Researcher: The target is an SHSP domain-containing protein from Bacteria candidate phyla, and the binder is a 90-residue minibinder.

Target sequence: MGVKHMDFVLFDPTYHLSKASRGEWFPHIDLYEDDVSFFLILELAGVEKQDLKITIEDELVVKIRGERKNVLRSKKNACHYKVEIRSGNFARDIILPQKIDTRDIHVEQLNGIFKLTLNKKVPQKITVIEPKDQ

Starting binder: GRDEEALRRLLDEAKTAGGGEAQAIVKEIAGNPRLLRVLARLMLERADEEDVSEDEIERRARQARRYMRRLSEKPEAALVLAKMIADALQ

This is the structural model for those sequences.
């Protein structure tokens, strides 16, 4: 059966708390699930795996922390006209709908995209909402 | 307004809520389009986002509804959400 897609991009109660008080930038993410797992996609171009820290709080909150150090900007005397790519520390907190098995976390990386597979402690049948039935 | 006052009253309850109470609080917010719009507006104001139209607030409220309903299915996730929202808006 299909995969439940959660639209989280524009509403996250924790998104704005950290941004205002800490100067950390917020990576864009996708969160979705099937019967057995949650999947978290992180947009982290230029971030090396060793500079990404993932911790799980209470088996329920994924805490994403790290630093984007290398954005390839010149160190020579140069005139910068547009500087829009955020560098430095980033942070994002994501609440999962159910507890996960923190001993069984899989991380994939390809071209600056990170994918976390987070297995549910107790798999459950999800409700699939077909686009035309909404 | 009355809708913001109602939302804040629910969030004050969430500060001392157990999981079952948190489920009820999140379900009440997610099931009430007016409370969702107020929540969306307050979160945008906290973020200092510029010039957000009523249409945009309405869209954000609808997007949040599905996620909040899913989180409310289990007391543990509902509790975390309710407390985080309450902390963010105090």

Where is the site?

Modeller: Binder helices 3, 4 and 5 meet the target loop from L10 to H16 and a patch around target I95, P97 and E33. The structures are computed, so every binding effect is a prediction rather than a measurement.

Researcher: What happens to affinity when R46K/A47E is introduced into the binder?

Modeller: Predicted affinity holds steady, so the starting design remains the current lead. On helix 3, K46 loses the arginine's contact with target L17, while E47 keeps target H16 and adds Y15. Loss and gain may cancel.

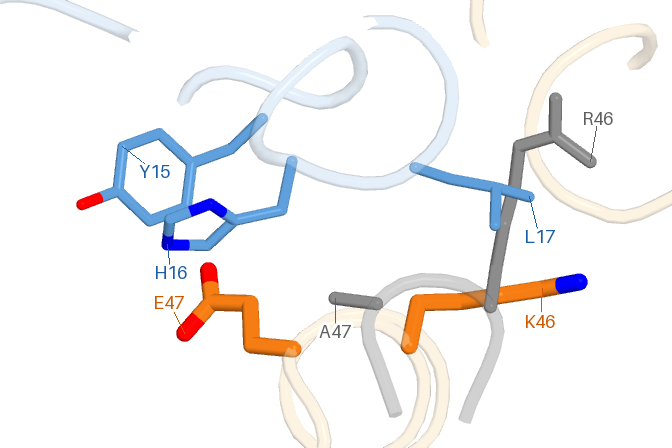
R46K/A47E near target Y15, H16 and L17, with old side chains gray, new ones orange and target residues blue. Only one of the repeated predictions is pictured each time, with dashes for its possible hydrogen bonds; the text follows the consensus of the predictions, so the two can differ.

Researcher: Does L44M/L71R strengthen or weaken the complex?

Modeller: It strengthens the modelled complex and becomes the current lead. On helix 4, R71 keeps the leucine's contact with target P97 and hydrogen-bonds to the target I95 backbone, while binder Y67 loses its bond there. Position 44 has no steady contact either way, so R71 is the likelier cause, though it is not isolated.

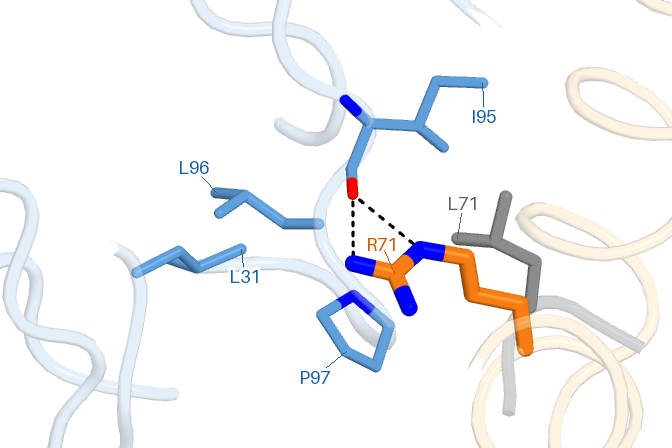
L71R beside target L31, I95, L96 and P97.

Researcher: Does R46Q/Y67F/A77K strengthen binding?

Modeller: No, predicted binding gets far weaker, with no reliable placement. Binder R46 only grazes the target in the current lead, but Y67 rests on target F11, and A77, on helix 5, against target L60 and P97. Lysine may crowd that nonpolar spot, and losing the tyrosine hydroxyl could also matter.

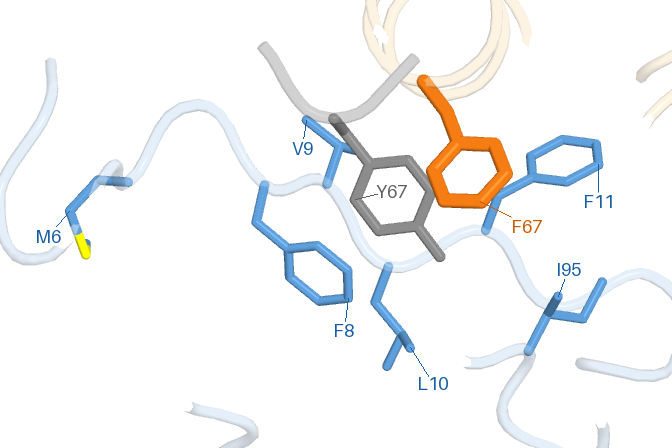
Y67F near target F8, L10, F11 and I95.

Researcher: Would you expect Y67Q/R70W to improve, impair or maintain binding?

Modeller: I expect it to impair binding greatly, and the pose becomes uncertain. Glutamine removes the ring lying against target F11. Tryptophan cannot reproduce binder R70's salt bridge to target E33 and may forfeit its hydrogen bond to target Q98.

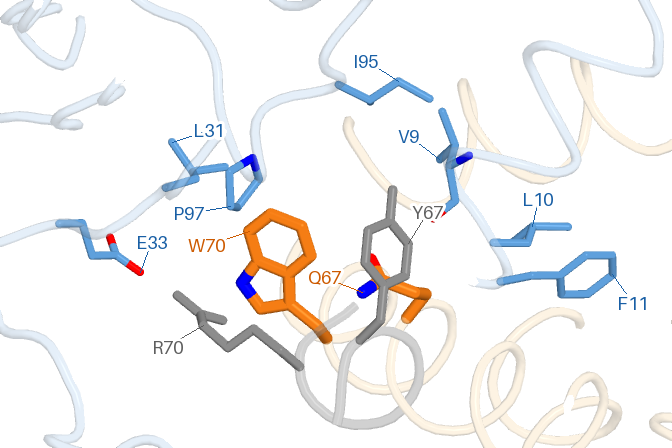
Y67Q/R70W near target F11, E33, I95 and P97.

Researcher: Is it true that A64L/A88D would leave binding unaffected?

Modeller: No, predicted binding drops sharply, leaving no dependable pose. Neither alanine steadily touches the target, so contacts do not explain this. Added bulk or charge near the interface may be responsible.

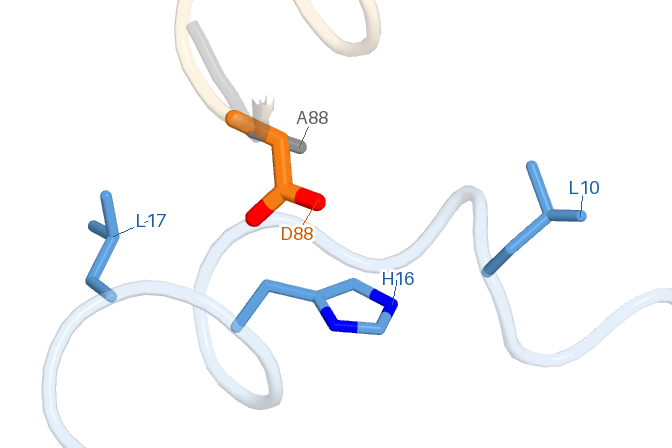
A88D overlaid on the earlier design's pose, near target L10, H16 and L17.

Researcher: How does Y67E/E76D fare against the current lead?

Modeller: It fares far worse in the prediction, with no settled placement. Glutamate puts a charge where tyrosine meets the nonpolar ring of target F11, and the shorter D76 may not reach target K99 as E76 does.

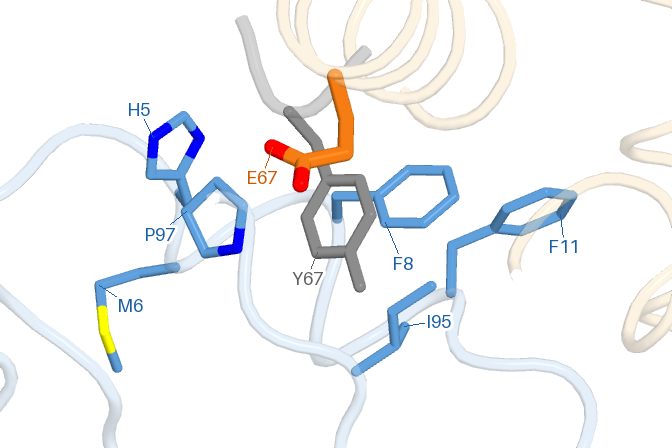
Y67E near target F8, F11, I95 and P97.

Researcher: What happens to affinity with E49V/E54P/Q63E?

Modeller: Predicted affinity rises, making this the current lead. Position 63, on helix 4, goes from brushing target F8 to resting against L10. Binder A47 gains contact with target Y15, and binder R60 hydrogen-bonds to the target L10 backbone. Positions 49 and 54 make no steady contact but could contribute indirectly.

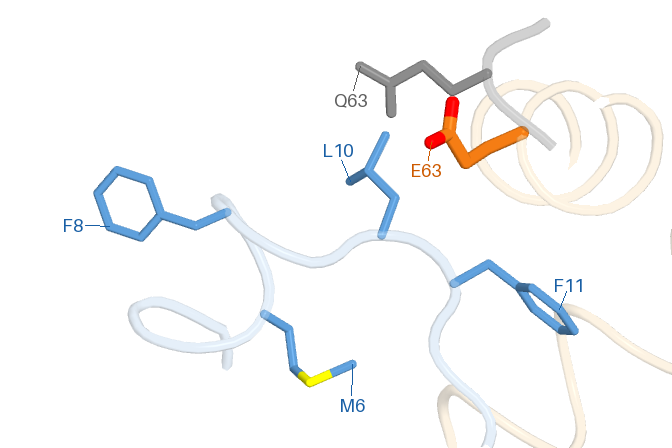
Q63E beside target M6, F8, L10 and F11.

Researcher: Does V49I/Y67Q strengthen or weaken the complex?

Modeller: It greatly weakens the modelled complex, whose arrangement becomes unclear. Binder V49 sits in a loop without steady target contact, whereas Y67 now covers target F11 and P13. Losing that aromatic surface is the likelier cause.

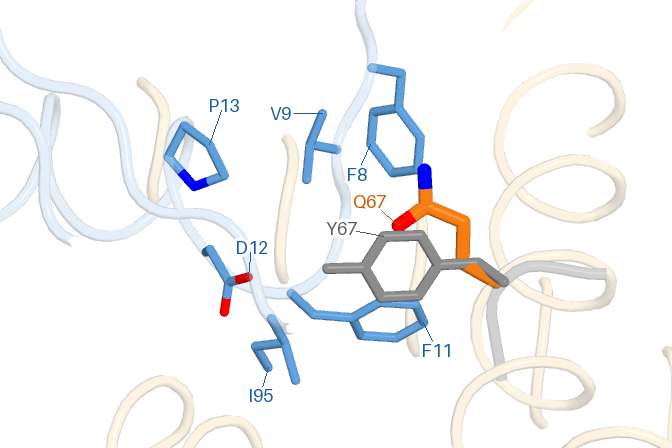
Y67Q near target F11, D12, P13 and I95.

Researcher: Does L39N/A47V strengthen binding?

Modeller: No, computed binding gets much weaker. V47 keeps the contact with target Y15, but N39, on helix 3, only skims target F11, where leucine sits snugly. Binder M43 also loses that ring, and R60 its backbone bond. A polar amide probably suits this hydrophobic spot poorly.

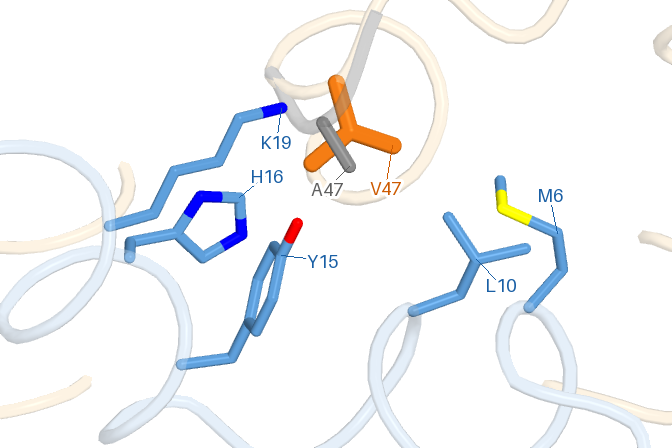
A47V near target L10, Y15, H16 and K19.

Researcher: Is A47Q/E63D likely to improve, impair or maintain binding?

Modeller: It is predicted to improve binding and becomes the current lead. Q47 stays against target Y15 and adds a hydrogen bond to the target D12 backbone, which alanine's side chain cannot make. D63 retains the contact with target L10. The new bond plausibly helps, though the shorter acid may too.

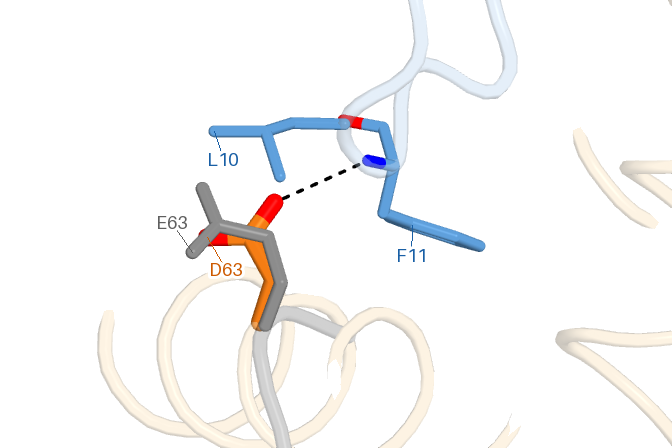
E63D beside target L10 and F11.

Researcher: Would Q47L/R71S/V80L leave binding unaffected?

Modeller: No, predicted binding drops steeply, with no trustworthy pose. L47 cannot make glutamine's bond to target D12, and S71 is probably too short to reach the target I95 backbone. L80 also adds bulk where valine already meets that isoleucine.

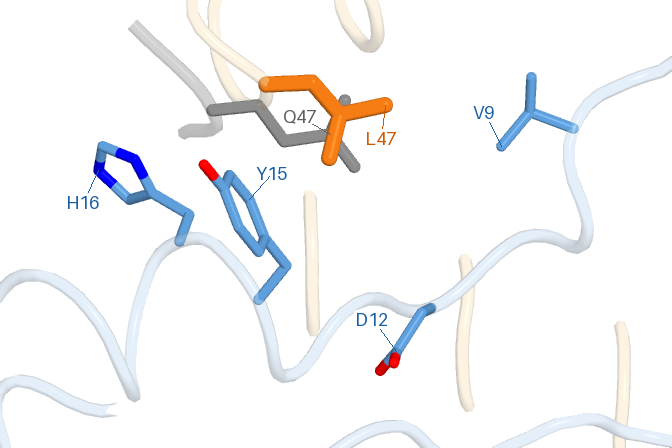
Q47L near target V9, D12, Y15 and H16.

Researcher: How does the Q47H/A64P mutant fare?

Modeller: It is predicted to fare far worse and cannot be placed reliably. Binder A64 now touches target F11, and proline there could distort helix 4. Histidine may also miss glutamine's bond to target D12.

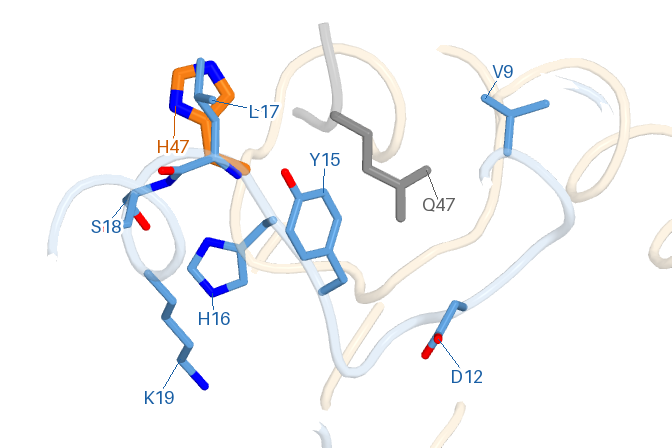
Q47H overlaid on the earlier design's pose, near target D12, Y15 and H16.

Researcher: What does Q47I/R60Y/L81A do to affinity?

Modeller: Computed affinity falls sharply, and the pose is unresolved. Isoleucine lacks the amide that bonds to target D12. Binder R60 and L81 touch the target only lightly in the current lead, though trimming L81 might loosen the binder's own packing.

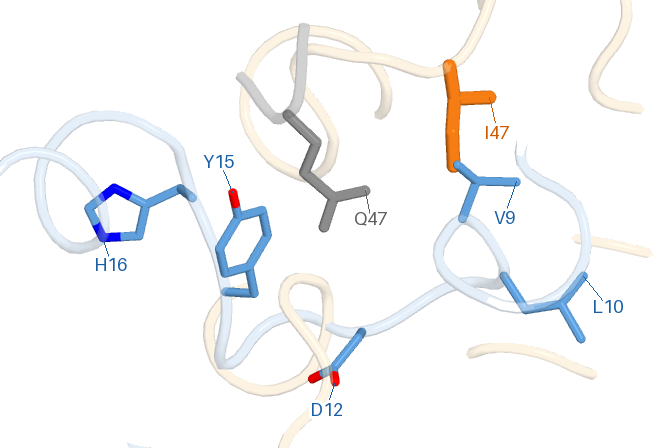
Q47I overlaid on the earlier design's pose, near target L10, D12 and Y15.

Researcher: Does D48N/A77M strengthen or weaken the complex?

Modeller: It severely weakens the predicted complex, leaving no clear arrangement. Binder loop residue D48 merely brushes target L17, while A77 sits against target P97, where methionine may not fit.

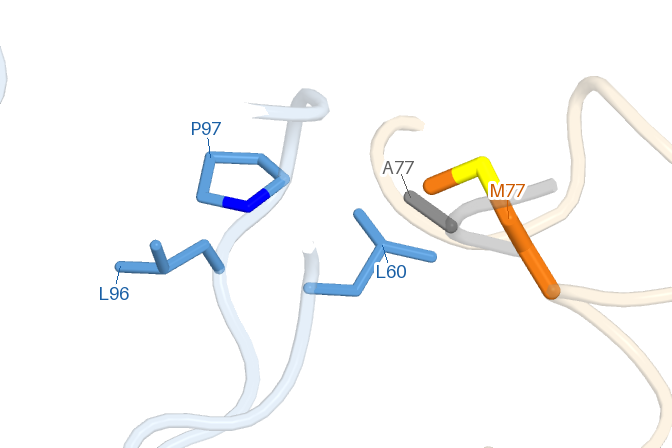
A77M beside target L60, L96 and P97.

Researcher: Does L39A/D63N/R71F strengthen binding?

Modeller: No, predicted binding gets weaker. A39 still touches target F11, and N63 adds hydrogen bonds to the backbone of target F8, L10 and F11. F71 lies against target I95, L96 and P97 but loses arginine's backbone bond. That loss, or the smaller side chain at 39, may outweigh the gains.

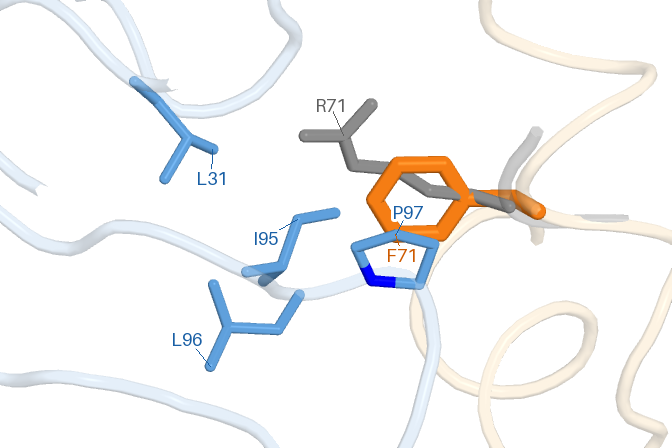
R71F beside target L31, I95, L96 and P97.

Researcher: Should L39E/A77S improve, impair or maintain binding?

Modeller: It is expected to impair binding heavily, with no convincing pose. Binder L39 meets target F11 and binder A77 meets target P97, so both mutations put polar groups at nonpolar contacts, where shedding water is probably costly.

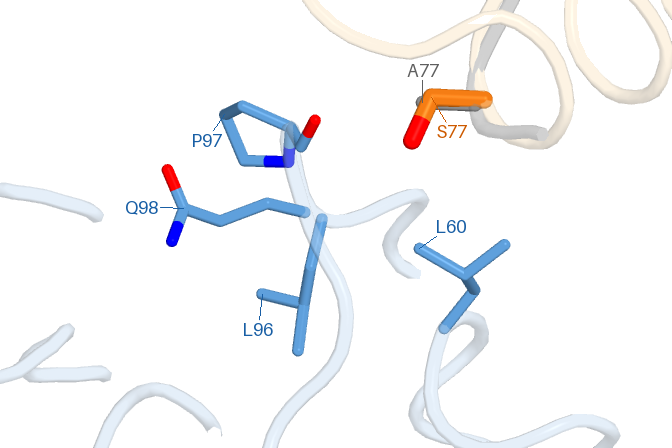
A77S overlaid on the earlier design's pose, near target L60, P97 and Q98.

Researcher: Is binding unaffected by E50A/A77D?

Modeller: No, modelled binding drops a long way, and placement becomes doubtful. Binder loop residue E50 has no steady target contact, so suspicion falls on replacing alanine's methyl with a charged group against target P97.

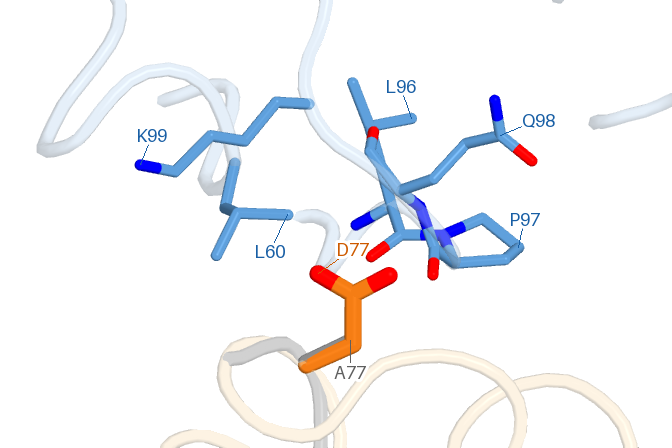
A77D overlaid on the earlier design's pose, near target L60, P97 and K99.

Researcher: How does M43G/R71F compare with the current lead?

Modeller: It fares far worse in the prediction, and the pose shifts. G43 gives up methionine's contact with target P13 and only grazes H16 and L17, while binder Q47 loses target D12 and Y15. F71 again trades a backbone bond for nonpolar contact. Glycine may both leave a gap and loosen helix 3.

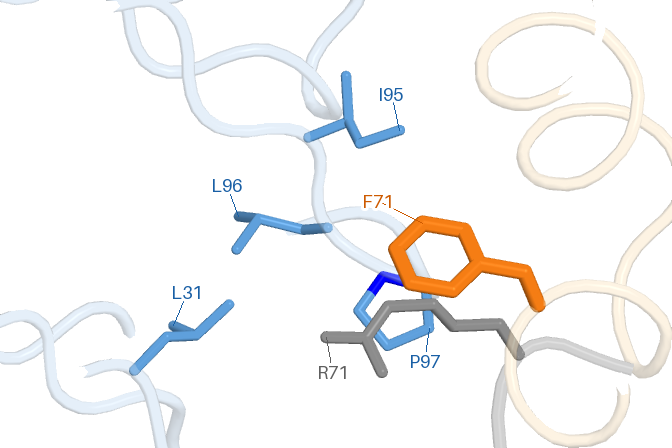
R71F near target L31, I95, L96 and P97.

Researcher: Which design is best overall?

Modeller: The one carrying L44M/A47Q/E49V/E54P/Q63D/L71R. It is predicted to bind far better than the start, with a confidently modelled interface.

Final binder: GRDEEALRRLLDEAKTAGGGEAQAIVKEIAGNPRLLRVLARLMMERQDVEDVSPDEIERRARDARRYMRRRSEKPEAALVLAKMIADALQ

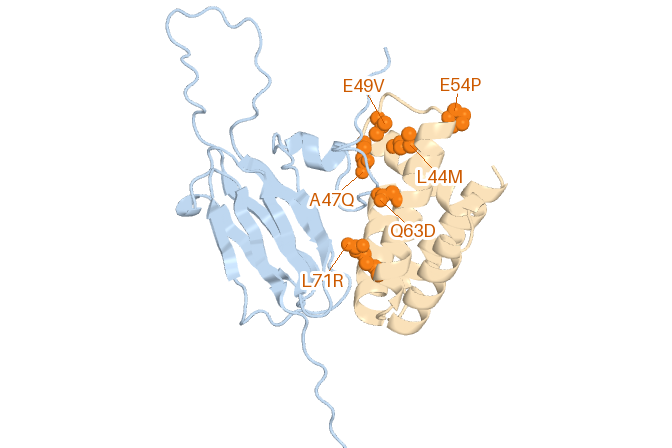
The whole final complex, with the target pale blue, the binder pale orange and side chains that differ from the start as orange spheres.

Researcher: What does this target want from a binder?

Modeller: The predictions favor nonpolar and aromatic cover for target F11 and P13, from binder L39, M43, A64, Y67 and I85. They likewise favor binder V80 and M84 against target I95, and a small alanine at 77 against target P97.

Around these, they favor long polar side chains that reach the target's backbone: binder Q47 to target D12, and binder R71 to target I95. Binder R70 pairs with target E33, binder D63 meets target L10, and binder E76 meets target L60 and K99.

They argue against polar residues at binder position 39, glycine at 43, leucine or proline at 64, nonpolar replacements for Q47, and replacing Y67, R70, R71 or A77. Each of those mutations comes with others, so the individual warnings are inferences.